Interviewer: A glycine in one strand of the target, a DUF3515 domain-containing protein from Streptomyces, offers its backbone to an 83-residue minibinder.

The target reads: MLMAAAGCSSSSDADTGAAVPSPSAKEAAACAALDKALPDSVAGQKRHDPTPDSPLTARWGNGDAEIVLRCGIPRPEEMSDPTLPGVGVEGVDWTVQQRAEGPRFITQYRDPYVELLTGKRYANDASVLQPFGAPIQQAIAKTV

The starting binder reads: SKEKITRESRAHAVPLLNEAIKDQGIDADPLKESDLTFVSYEQLSPKTRQVVFKFILKPRTPEGEVEVPLQITILYVIPKGEN

Here is the predicted structure of the unmutated complex.
């Protein structure tokens, strides 16, 4: 059975890596609270957002040292893969996806999901997660 | 120390696995620390360690109990001010 109509086209417009997420209003409110709690510096990198930004995204640094946060992404399929590493840092649990571009981290057991896309400088380095623990705990409740 | 980190990672892995079993609706007994066999310890960076354990998941199916060998990886971050 094929449902290949315009509906499939609409789903393919969903963000796959870089764009601003489209969460519900309730999820967006939690993300806005997180955004207010985020630090001005992470791993020595200064926060900068290139335009009037969304409270659903945040960026620090550039190039191989870049850290990009997205709040309110849909649950990534990768979270069902038990072979991906887990890490708990400062009261927040994450799934780790190693990538050639640098590690990707996704929060576990919290709604909305928070994603960190980090550059190659952070390869094999989960300590980049330390400053996000307290803000996430403050703004985003655990589901379990 | 390697011994402390491995012990803490084993203790961390058990609830993580049991939550995953529950969340996926898998009909299996909860795992215990003794069900995890150490595989490797590795320093990935100055503050990040990787510990790997193997275990056998035993889901019950209509055809009987099945044994599924799996691994779990735990990353451990050295707290500030420690080495």
């Amino acid at each position: 059975m094929l449902m290949a109509a315009a509906g499939c086209s609409s789903s393919s417009d969903a963000d796959t890596g870089a764009a601003v997420p489209s969460p519900s209003a309730k999820e967006a409110a939690a993300c806005a609270a997180l955004d207010k709690a985020l630090p001005d510096s992470v791993a020595g990198q200064k926060r900068h957002d290139p335009t009037p930004d969304s409270p659903l995204t945040a960026r620090w640094g550039n190039g191989d040292a870049e850290i990009v946060l997205r709040c309110g992404i849909p649950r990534p399929e990768e979270m069902s893969d038990p072979t991906l590493p887990g890490v708990g840092v400062e009261g927040v649990d994450w799934t780790v996806q190693q990538r050639a571009e640098g590690p990707r981290f996704i929060t576990q057991y919290r709604d909305p999901y928070v994603e960190l896309l980090t550059g190659k400088r952070y390869a094999n380095d989960a300590s980049v997660l330390q400053p996000f623990g307290a803000p996430i705990q403050q703004a985003i409740a655990k589901t379990v | 120390s390697k011994e402390k980190i491995t012990r803490e990672s084993r203790a961390h892995a058990v609830p993580l696995l049991n939550e995953a079993i529950k969340d996926q609706g898998i009909d299996a007994d909860p795992l215990k620390e003794s069900d995890l066999t150490f595989v490797s310890y590795e320093q990935l960076s100055p503050k990040t360690r990787q510990v790997v354990f193997k275990f056998i998941l035993k889901p019950r199916t209509p055809e009987g109990e099945v044994e599924v060998p799996l691994q779990i990886t735990i990353l451990y971050v050295i707290p500030k001010g420690e080495n």

How do they meet?

Designer: That glycine, target G86, forms backbone hydrogen bonds with T73 and L75 in the binder's third strand. Further along, binder V77 sits against target V89, A126, S127 and Q130. All structures and binding effects here are computed, not measured.

Interviewer: The first step is T73→M. Besides pairing with target G86, the threonine rests against P85. What happens?

Designer: Predicted binding is weaker, so the start remains the running best. The variant has no reliable pose. A plausible reason is that short, beta-branched threonine suits a paired strand better than long, flexible methionine.

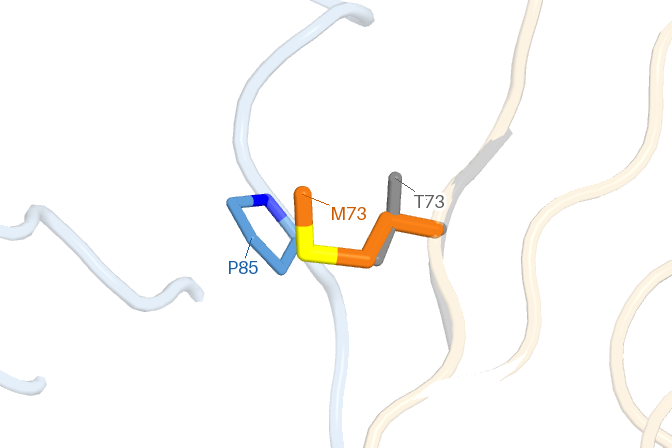
T73→M is overlaid on the earlier pose near target P85, with the old side chain gray, the new one orange and the target blue. In every panel, a dashed line is a polar contact in that particular model; the description keeps to bonds found in a majority of the models.

Interviewer: What about Y41→F in the binder's first strand, where tyrosine has no lasting contact with the target?

Designer: Predicted binding is about the same, and the tyrosine stays. Phenylalanine finds no partner either, so the hydroxyl it lacks seems unimportant to the interface.

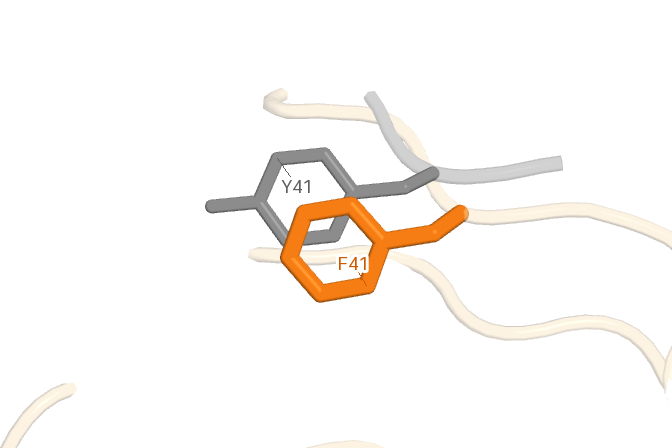
Y41→F is shown with no target residue close enough to draw.

Interviewer: V39→E puts a charge on that same strand, replacing a valine that doesn't engage the target. Does it matter?

Designer: The two designs perform alike in silico, and the swap is set aside. Glutamate also stays out of the interface, which probably explains why its charge has little effect.

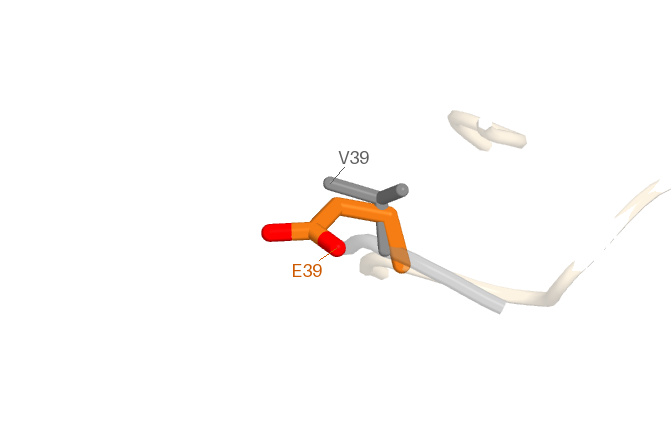
V39→E appears without any nearby target residue.

Interviewer: I78→Q changes a binder loop residue that only grazes target Q130. How does it fare?

Designer: It is predicted to bind worse, so isoleucine stays. No dependable pose emerges, and the faint original contact doesn't explain the loss.

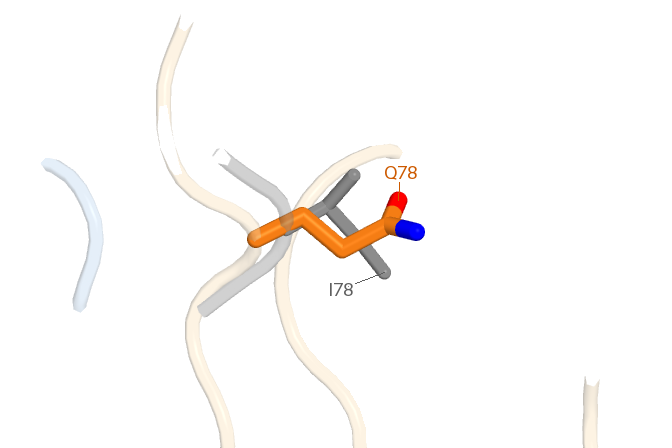
I78→Q is laid onto the earlier pose, with no target residue in drawing range.

Interviewer: In the binder's first helix, E19 brushes target Y109. What does E19→L do?

Designer: Predicted binding is stronger, and this becomes the running best. Leucine settles against target Y109 and V144, while binder H12 gains a hydrogen bond to target D93. An aromatic ring and a valine likely make better company for a nonpolar side chain than for a carboxylate, which is costly to pull out of water.

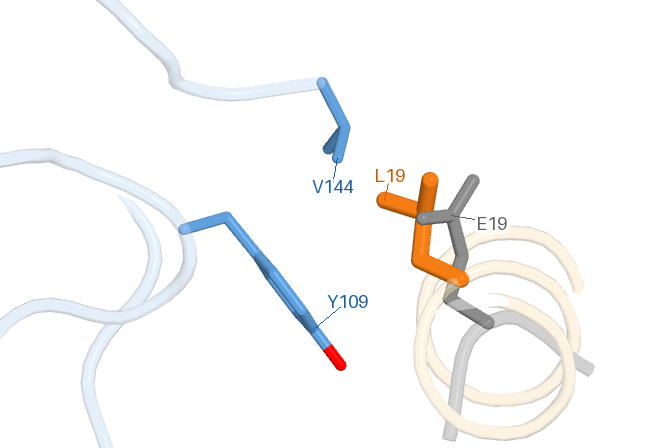
E19→L is shown beside target Y109 and V144.

Interviewer: Then comes H12→Q in the same helix, replacing the histidine now bonded to target D93. What follows?

Designer: It underperforms the running best in silico and is dropped. Glutamine only skims target V87, G88 and D93. Although an amide can donate hydrogen bonds, this flexible one apparently fails to hold the geometry that the ring provides.

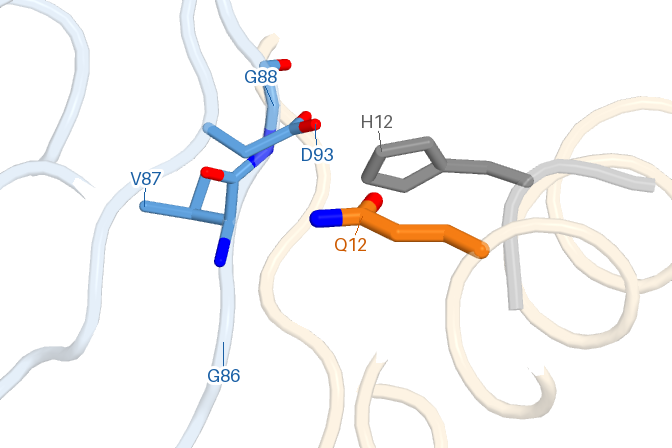
H12→Q is shown with target G86, V87, G88 and D93.

Interviewer: T73→Y puts a ring where threonine touches target P85 and pairs with G86. What is the prediction?

Designer: It is predicted to bind far worse, and threonine is retained. The variant can't be placed with confidence. As with methionine, I suspect that a larger side chain fits poorly beside the proline and disturbs the strand pairing.

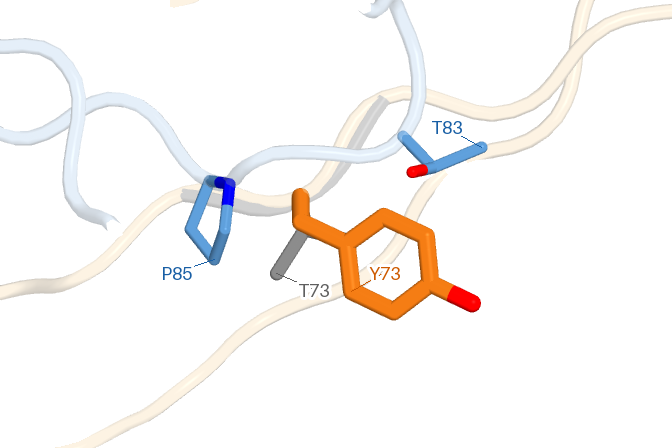
T73→Y is overlaid on the earlier pose beside target T83 and P85.

Interviewer: And H12→F, which exchanges the histidine bonded to target D93 for a nonpolar ring?

Designer: That outperforms the running best in silico, so F12 is carried forward with L19. Phenylalanine lies across target G86, V87, G88 and D93. Elsewhere, binder Q24 gains a hydrogen bond to the backbone of target S80, and binder L75 loses its contact with target P85. Glycines leave a strand's backbone exposed, and covering that flat surface with a broad ring may be worth more than the histidine's bond.

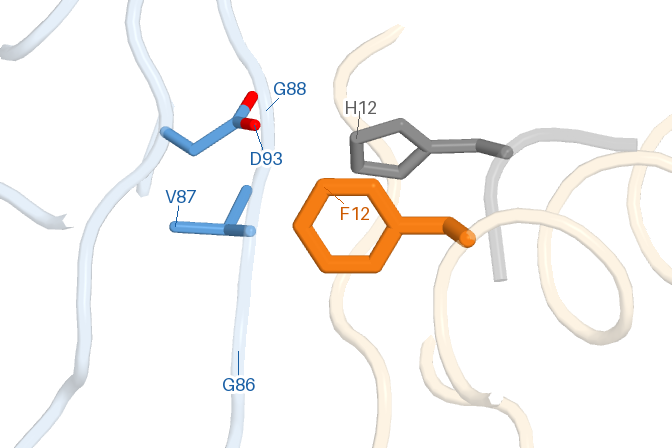
H12→F appears alongside target G86, V87, G88 and D93.

Interviewer: With F12 in place, T73→Y comes up again. The threonine still meets target P85 and G86. How does it go here?

Designer: Once more, predicted binding is far weaker, and the swap is rejected. There is again no trustworthy pose, which suggests that the helix's new contacts can't make up for trouble in the strand.

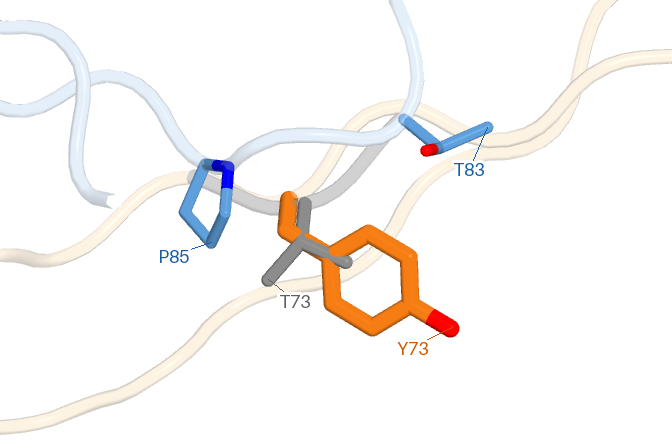
T73→Y is shown near target T83 and P85.

Interviewer: A20→R lengthens a first-helix residue that only just reaches target S80. What is the result?

Designer: It is predicted to bind far better, and R20 joins the running best. Arginine lies along target S80, P82 and L84, and hydrogen-bonds to T95 and to the backbone of D81, P82 and L84. The likely attraction is that a loop leaves backbone carbonyls available, and arginine has both the reach and the spread of donors to meet them. Even with acidic D81, the modelled bond goes to the backbone.

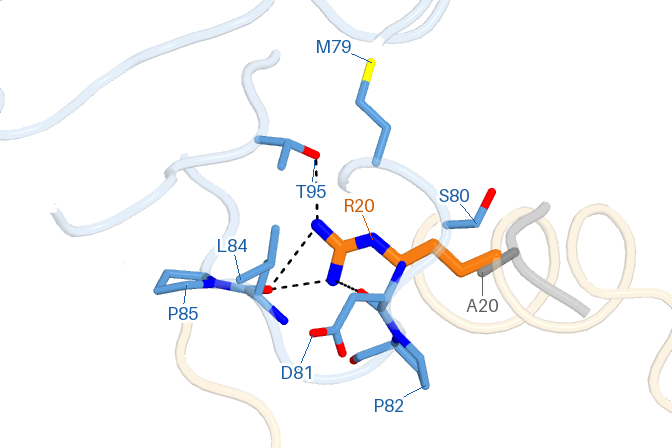
A20→R is shown among target M79, S80, D81, P82, L84, P85 and T95.

Interviewer: In the third strand, binder L75 pairs with target G86 and leans on V87. What about L75→F?

Designer: Predicted binding holds level, so leucine stays. Phenylalanine keeps the backbone pairing and touches target P85, V87 and V96. There seems to be room for a ring here, but the added contacts bring no clear gain.

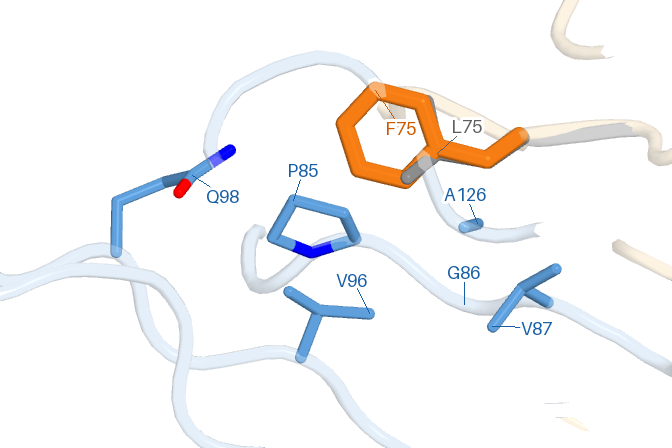
L75→F is shown with target P85, G86, V87, V96, Q98 and A126.

Interviewer: R20→N puts a smaller polar residue in place of the arginine bonded to the target's loop and T95. How does it compare?

Designer: It underperforms by a wide margin in silico, and arginine stays. Asparagine makes only glancing contact with target M79, D81 and P82. Binder L16 also loses its backbone hydrogen bond to target Y109, and binder L17 its contact with P82. Asparagine is probably too short to reach the arginine's partners.

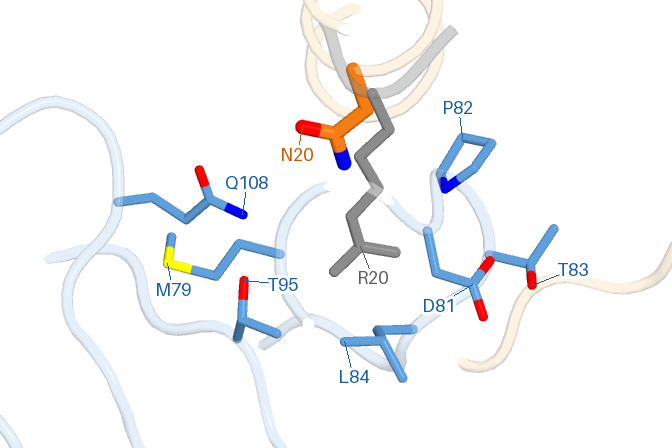
R20→N appears among target M79, D81, P82, T83, L84, T95 and Q108.

Interviewer: E33→F sits in a binder loop, where glutamate has no stable contact with the target. What changes?

Designer: Very little in predicted binding, and the swap isn't kept. The ring makes no lasting contact either. Presumably a hydrophobic side chain helps only when it has target surface to cover.

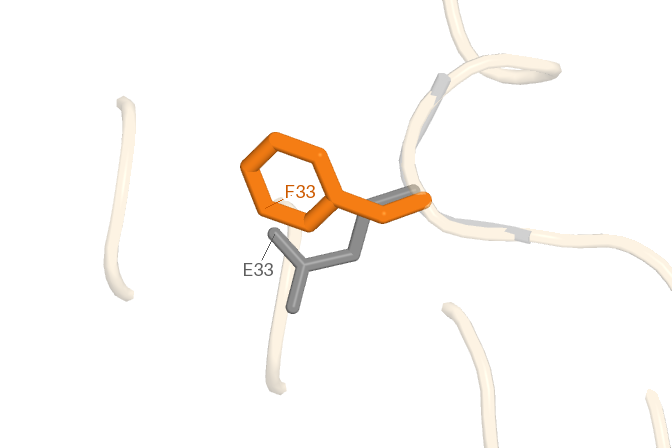
E33→F is shown with no target residue near enough to include.

Interviewer: K80→T shortens a binder loop residue that lightly touches target Q130. What does that do?

Designer: It is predicted to bind about as well, leaving the running best unchanged. Threonine grazes Q130 much as lysine does, so neither side chain appears to contribute much.

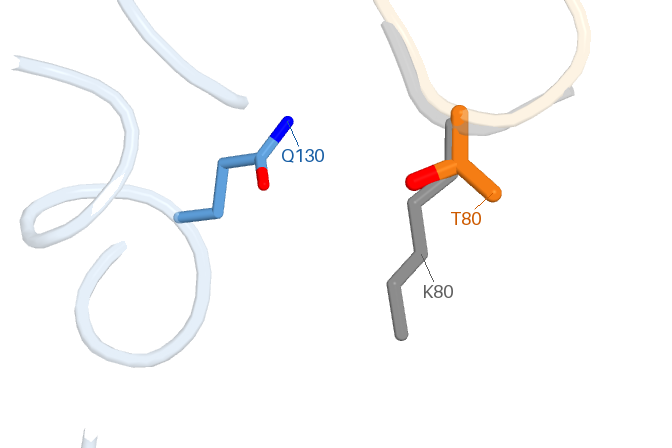
K80→T is shown beside target Q130.

Interviewer: R20→Y offers a ring and a hydroxyl where arginine bonds to target D81, P82, L84 and T95. How does that step turn out?

Designer: Predicted binding is far weaker, so R20 remains. Tyrosine rests on target P82 without any of those hydrogen bonds. Binder L75 gains contact with target V96, but binder L16 loses its hold on target Q108 and Y109, and binder L17 on P82. Taken with alanine and asparagine, this suggests that neither bulk nor polarity is enough, and that the site favors a long chain tipped with donors.

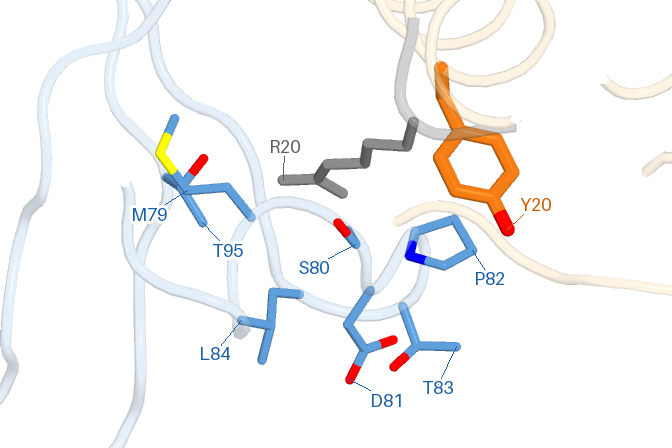
R20→Y is shown with target M79, S80, D81, P82, T83, L84 and T95.

Interviewer: F12→T puts a small polar residue where the ring covers target G86, V87, G88 and D93. What is the effect?

Designer: The variant is predicted to bind worse, and phenylalanine stays. Threonine scarcely reaches target D93. New contacts from binder R20 to target D81 and from binder I74 to target G86 don't make up the difference. With glutamine falling below histidine, and threonine below phenylalanine, this position seems to prefer a flat ring.

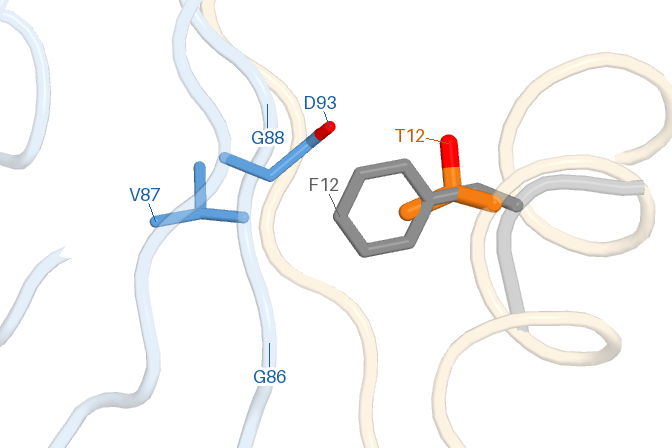
F12→T is shown next to target G86, V87, G88 and D93.

Interviewer: Which design comes out best overall?

Designer: The one carrying E19→L, H12→F and A20→R. It is predicted to bind far better than the start, with a confidently modelled interface.

Its sequence is: SKEKITRESRAFAVPLLNLRIKDQGIDADPLKESDLTFVSYEQLSPKTRQVVFKFILKPRTPEGEVEVPLQITILYVIPKGEN

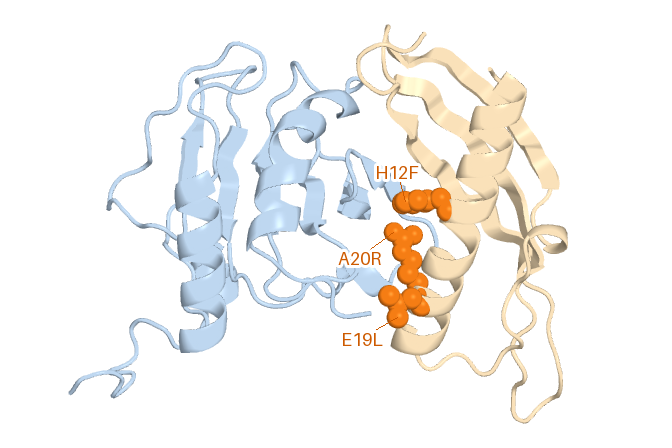
The final complex shows the target in pale blue and the binder in pale orange, with orange spheres for the side chains changed by H12→F, E19→L and A20→R.

Interviewer: So what does this target want from a binder?

Designer: The predictions favor a strand and a helix working together. In the strand, binder positions 73 and 75 pair with the backbone of target G86. Compact threonine is preferred at 73, while 75 accepts leucine or phenylalanine. Binder V77 adds packing around target V89 and A126, though no swap tests it.

On the helix, they favor a nonpolar ring at 12 over the target's glycine-rich strand, leucine at 19 against target Y109, and above all arginine at 20, bonded to the target's loop backbone and T95. Binder L16, L17 and Q24 support that face in the model, as does a salt bridge from binder D23 to target R75, but their individual worth is untested.

They disfavor methionine or tyrosine at binder position 73, glutamine or threonine at 12, glutamine at 78, and giving up the arginine at 20. The swaps at 33, 39, 41 and 80, where the binder has little or no contact with the target, offer no predicted advantage.